# Side-chain replacements in a minibinder against gamma-glutamylcyclotransferase

The target is gamma-glutamylcyclotransferase from Nitrospinota.

Target sequence: MPDKISWFAYDEMMNPEVMKEKGLEYYDLFCVTLSAFSVKFNKIPLDNGGLENLGLANIVPTESNLGMMDGILYEMDVKFLPILDEMHHVPDEYIRKKMRFTKHDFNFVNAYTYVAQKHRTQDGLLPSKETMKKIKACRRNLSMLYFCRMMNTPTVGGK

Starting binder sequence: MSKLKPGDQAAAQDPETGRDVGLFKVNADGTVRALADVSPTLKPGQELVLETADENERIIEVRAVIEVVKKVKKDDVTVFEVTLRIL

The two are predicted to dock like this:
Amino acid sequence: MPDKISWFAYDEMMNPEVMKEKGLEYYDLFCVTLSAFSVKFNKIPLDNGGLENLGLANIVPTESNLGMMDGILYEMDVKFLPILDEMHHVPDEYIRKKMRFTKHDFNFVNAYTYVAQKHRTQDGLLPSKETMKKIKACRRNLSMLYFCRMMNTPTVGGK
Amino acid sequence: MSKLKPGDQAAAQDPETGRDVGLFKVNADGTVRALADVSPTLKPGQELVLETADENERIIEVRAVIEVVKKVKKDDVTVFEVTLRIL
């Protein structure tokens, strides 16, 4: 009896082309909102590829339940759960959590997501230009307000 | 362009602190509802600065005052439906 899972993506994996490149399949996707959290690019990568101060995406609690963020919820076959865990290097780099999200029809949905281990985070890190380009390609899948807030994220200087 | 229409989203901010106090979506009947299952404390008479995006992908600010706050339980979570008056 195969089960489905829901996974909330908030980094470049929000881009369906990135999902395709990584061989990840899904039955459906839609935008959801997570309250009291924000995206921060403070995750220390295992390999920065020569980019000094490169940070990967993470989600962090906001103060006093203020703040909101969007992301993409993928409905997937449960067989992908171990693959997602391996991609996130659970538990050494990220921990899998189950959280509640708000669909834009105001119904709630539970989904897995990944939160960086605290000791694997560092202030002052920035995403790559490539990462932000992939996220910005998700414009039609995100709310316009959230997209506009993300549009000016500083990036690591490449060439 | 209309500032807020059904389906629009707006981030509400406390004008004194600049902190986000909620993310709202405009319902078909013109009320707004929080998209989060945890909302800040909101009360009638409170002034808010609303950030929203226009059709040209520009963030604009709109001032509003809360007229009515209705708390509704959904799936064991309190949800806020709010009536705003645009200033």

All structures and binding effects described here are computed predictions, not experimental measurements.

## Tyrosine at 54

The first variant puts tyrosine in place of Asp54, which grazes the target's Met144. It is inferior by the score and cannot be placed reliably on the target. So marginal a contact does not explain the loss, and the start remains the baseline.

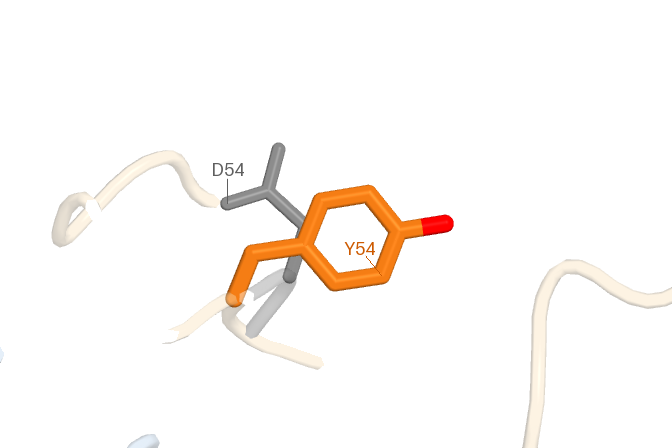
Tyrosine in place of Asp54, with the old side chain gray and the new orange; target residues, blue in close-ups, are too distant to appear. Only one of the repeated predictions is pictured each time, with dashes for its possible hydrogen bonds; the text goes by what most predictions agree on, which may be fewer bonds.

## Glycine at 9, asparagine at 20

Glycine goes in place of Gln9, which hydrogen-bonds to target Ser143, and asparagine in place of Asp20, which forms a salt bridge with target Arg149. The predicted effect is negative, and the binding geometry becomes uncertain. Losing either polar interaction could be responsible.

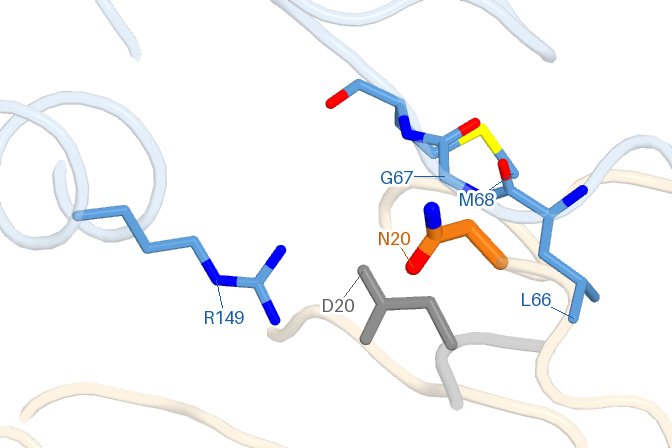
Asparagine in place of Asp20, overlaid on the baseline pose beside target Leu66, Gly67, Met68 and Arg149.

## Alanine at 24, valine at 40

Next come alanine in place of Phe24 and valine in place of Pro40, where neither original residue holds a steady target contact. The modelled interface improves greatly, and this becomes the baseline.

Ala24 only brushes target Phe106, as Val40 does target Leu66. Elsewhere, the binder's Gln9, Asp20 and Leu23 gain packing against target His104, Met68 and Phe106, respectively, while its Leu35 and Ala36 lose contacts. The benefit may come from the binder settling differently, though neither replacement can be credited alone.

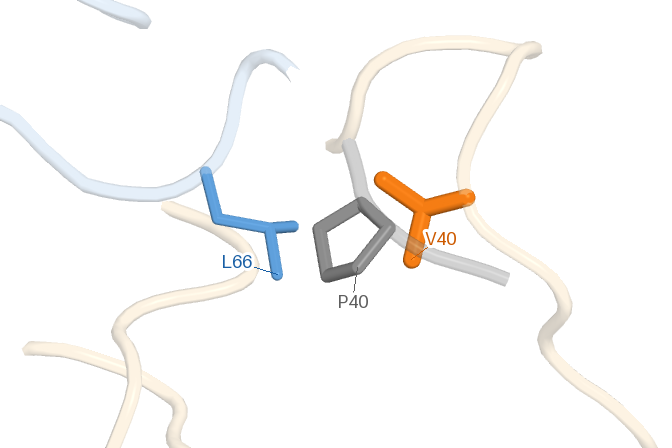
Valine in place of Pro40, near target Leu66.

## Tryptophan at 20, leucine at 40

This variant has tryptophan in place of Asp20 and leucine in place of Val40, which skims target Leu66. Asp20 lies against target Gly67 and Met68, shares a backbone hydrogen bond with that glycine and pairs with Arg149. The calculation strongly disfavors the variant and finds no dependable pose. A bulky, uncharged ring probably suits this close-fitting site poorly, although the leucine may contribute.

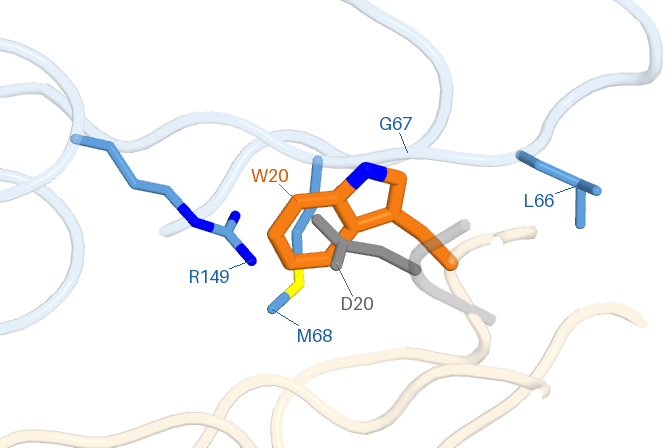
Tryptophan in place of Asp20, overlaid on the baseline pose beside target Leu66, Gly67, Met68 and Arg149.

## Aspartate at 57 and 77

Aspartate goes in place of both Glu57 and Val77. The glutamate pairs with target Arg139 and lies along Phe147, Cys148 and Met151; the valine rests on target Arg100 and Phe108. Affinity is expected to fall sharply.

Asp57 keeps only the salt bridge, while Asp77 gains one with target Arg100 but leaves Phe108. Charge pairing apparently cannot compensate for the lost nonpolar contact.

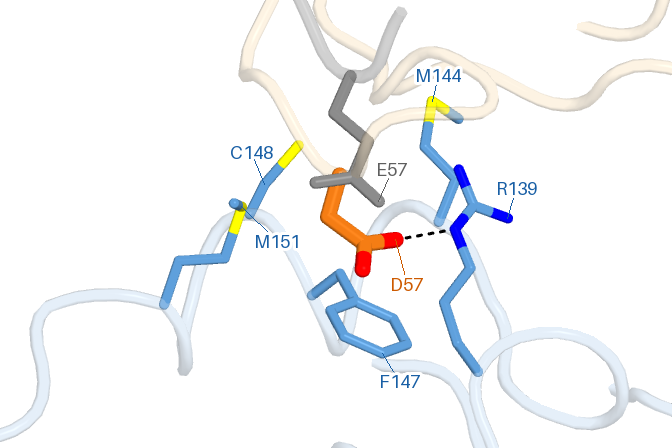
Aspartate in place of Glu57, with target Arg139, Phe147, Cys148 and Met151.

## Glutamine at 34, aspartate at 57

Aspartate in place of Glu57, the partner of target Arg139, now accompanies glutamine in place of Ala34, at the edge of target Phe106. The score is essentially unchanged, and the baseline stays.

Gln34 remains peripheral, and this time Asp57 retains target Phe147 and Cys148 along with its salt bridge. The shorter acid seems tolerable, which points to Asp77 as the main liability in the previous variant.

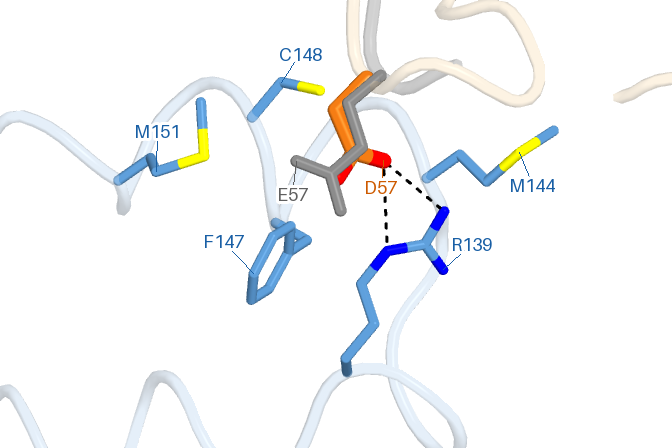
Aspartate in place of Glu57, among target Arg139, Met144, Phe147 and Cys148.

## Leucine at 11, tryptophan at 19

Leucine goes in place of Ala11, which just reaches target Met68, Leu145 and Arg149. With it comes tryptophan in place of Arg19, which touches target Leu66 and hydrogen-bonds to the backbone of Glu63. The predicted effect is strongly negative. Crowding by either side chain is conceivable, but without a trustworthy pose the cause stays open.

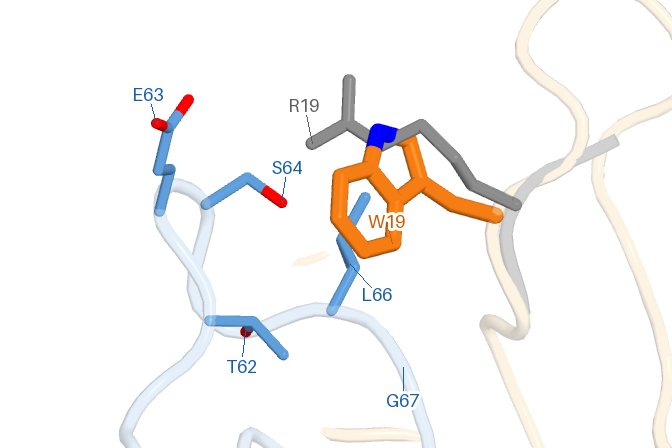
Tryptophan in place of Arg19, near target Glu63, Ser64 and Leu66.

## Asparagine at 54, phenylalanine at 74

Here asparagine stands in place of Asp54, beside target Met144, and phenylalanine in place of Lys74, which leans on target Phe108. The calculation disfavors the pair. Both new residues keep the same partners, so the contacts offer no explanation.

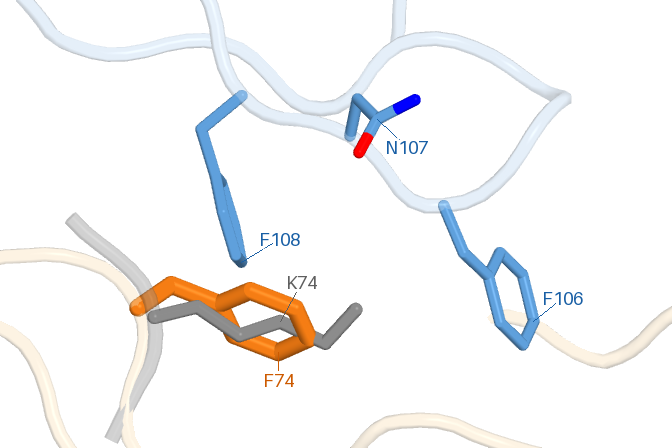
Phenylalanine in place of Lys74, with target Phe106, Asn107 and Phe108.

## Glutamate at 19

Glutamate in place of Arg19 reverses the charge next to target Glu63 and Leu66. The replacement is expected to enhance affinity and joins the baseline.

Glu19 still touches target Leu66 and now hydrogen-bonds to Ser64, while the binder's Asp20 gains a hydrogen bond to the backbone of target Met68. Better hydrogen bonding along this stretch of the target is the likely reason.

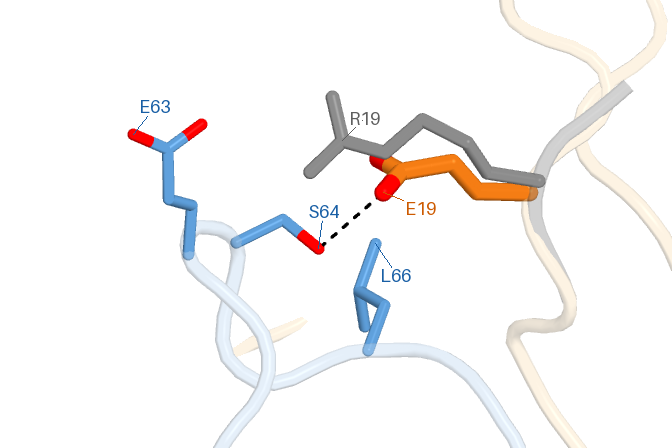
Glutamate in place of Arg19, with target Glu63, Ser64 and Leu66.

## Isoleucine at 9, tyrosine at 11

Isoleucine goes in place of Gln9, now hydrogen-bonded to target His104, and tyrosine in place of Ala11, in glancing contact with target Met68, Leu145 and Arg149. The variant is superior by the score, and both replacements are carried forward.

Tyr11 packs against those same neighbors and hydrogen-bonds to target Asp70. Ile9 lies against target His104 without the hydrogen bond, and binder Leu23 shifts from target Met68 to Thr33. The tyrosine plausibly fills space that alanine leaves empty, although its effect is not isolated.

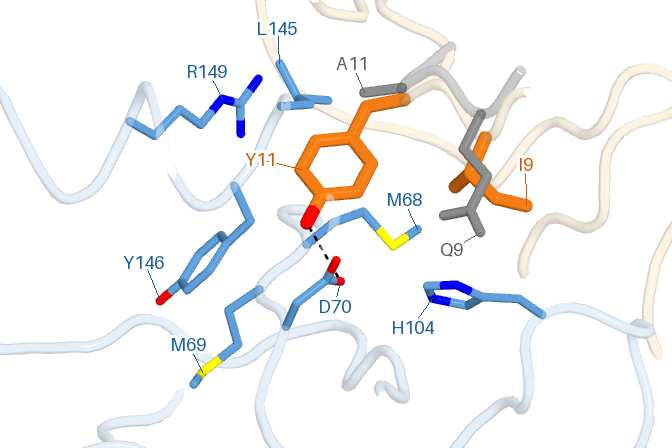
Isoleucine in place of Gln9 and tyrosine in place of Ala11, with target Met68, Asp70, His104, Leu145 and Arg149.

## Methionine at 34

Methionine in place of Ala34 lengthens a side chain that scarcely meets target Phe106. The predicted effect is neutral, so alanine stays. Although binder Lys25 gains a hydrogen bond to the backbone of target Asp105, the methionine itself adds no real packing.

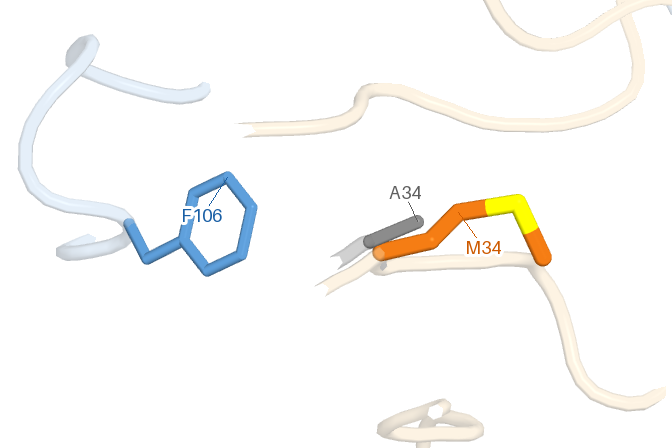
Methionine in place of Ala34, beside target Phe106.

## Valine at 35

Valine in place of Leu35 shortens a residue spanning target Phe106 and Phe108. The calculation has no clear preference, and leucine is retained. Val35 reaches only target Phe106, suggesting that contact with Phe108 is dispensable from this position.

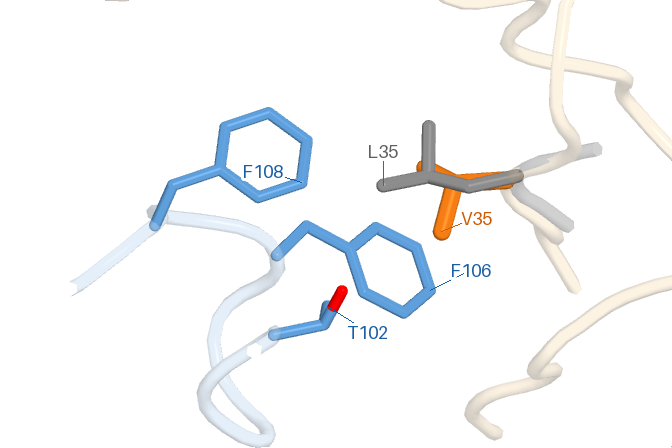
Valine in place of Leu35, with target Thr102, Phe106 and Phe108.

## Threonine at 23, asparagine at 25

Threonine goes in place of Leu23, which sits against target Thr33, Thr102 and Phe106, and asparagine in place of Lys25, which also rests on that phenylalanine. The modelled interface deteriorates markedly.

Thr23 touches target Thr33 and Met68 but loses Thr102 and Phe106. Asn25 keeps target Phe106 and hydrogen-bonds to the backbone of His104. Distant contacts rearrange too, with binder Glu55 losing its backbone hydrogen bond to target Arg139. Loss of the leucine's hydrophobic packing is a plausible cause, but the asparagine may share the blame.

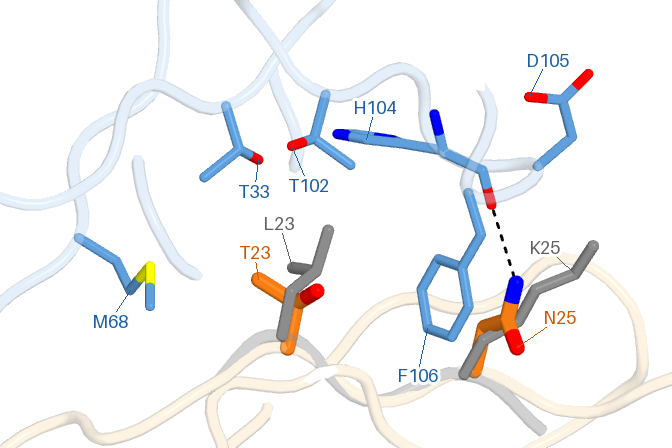
Threonine in place of Leu23 and asparagine in place of Lys25, with target Thr33, Met68, Thr102, His104 and Phe106.

## Phenylalanine at 35, tyrosine at 75

This variant carries phenylalanine in place of Leu35, which contacts target Phe106 and Phe108, and tyrosine in place of Asp75, which grazes the latter. It is expected to reduce affinity.

Phe35 keeps the leucine's partners and Tyr75 settles against target Phe108, but among other shifts binder Val21 leaves target Leu66. The larger rings may disturb how the binder sits.

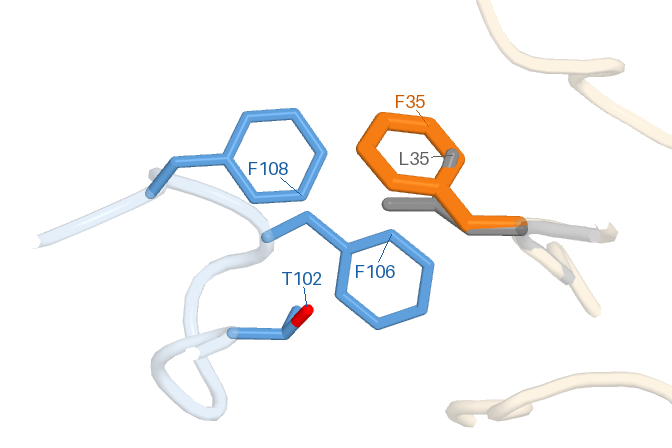
Phenylalanine in place of Leu35, with target Thr102, Phe106 and Phe108.

## Isoleucine at 11, glutamate at 34

Isoleucine goes in place of Tyr11, which engages target Met68, Asp70, Leu145 and Arg149, and glutamate in place of Ala34, on the fringe of target Phe106. By the score, the variant is inferior.

Ile11 keeps target Met68 and Leu145 but loses Arg149 and the hydrogen bond to Asp70; Glu34 stays marginal. Since position 34 tolerates glutamine and methionine, losing the tyrosine is the likelier cause, though the added charge could matter.

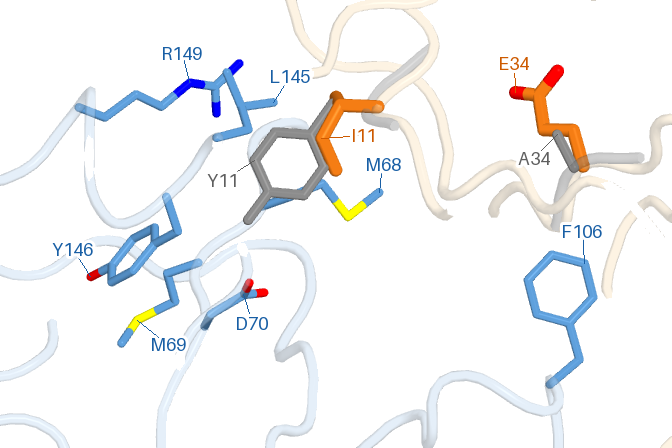
Isoleucine in place of Tyr11 and glutamate in place of Ala34, with target Met68, Asp70, Phe106, Leu145 and Arg149.

## The resulting design and what the predictions favor

The best design, far superior to the start by the score and with a confidently predicted interface, carries Ile9, Tyr11, Glu19, Ala24 and Val40.

Final binder sequence: MSKLKPGDIAYAQDPETGEDVGLAKVNADGTVRALADVSVTLKPGQELVLETADENERIIEVRAVIEVVKKVKKDDVTVFEVTLRIL

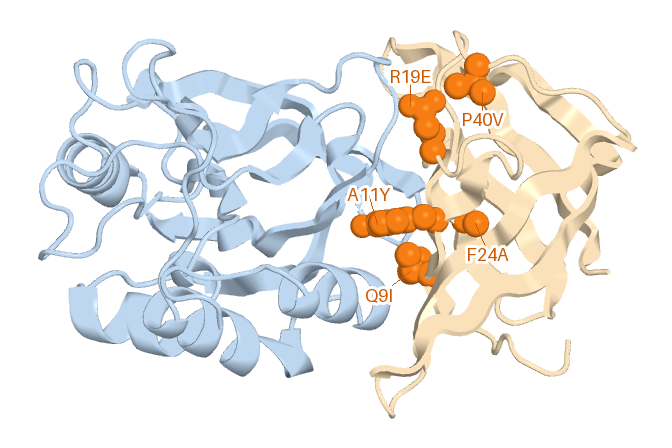
The final complex, with the target pale blue, the binder pale orange and side chains that differ from the start as orange spheres.

The predictions favor an acidic binder loop, with Glu19 hydrogen-bonding to target Ser64 and Asp20 linking the target's Gly67 and Met68 backbone to its Arg149. Binder position 11 appears to want a ring with a hydroxyl that reaches target Asp70, favored here together with Ile9. At binder position 57, either acid can pair with target Arg139.

Around target Phe106 and Phe108, the models prefer moderately sized aliphatic side chains on the binder: Leu23, Val77, and leucine or valine at 35. Binder Ala24 and Val40 are favored as a pair despite little direct contact, while enlarging Ala34 brings no predicted gain.

The calculations argue against tyrosine at binder position 54 and, less certainly because they come from paired replacements, against removing Asp20, placing tryptophan at 19 or 20, making 23 or 77 polar, or adding aromatic rings around target Phe108.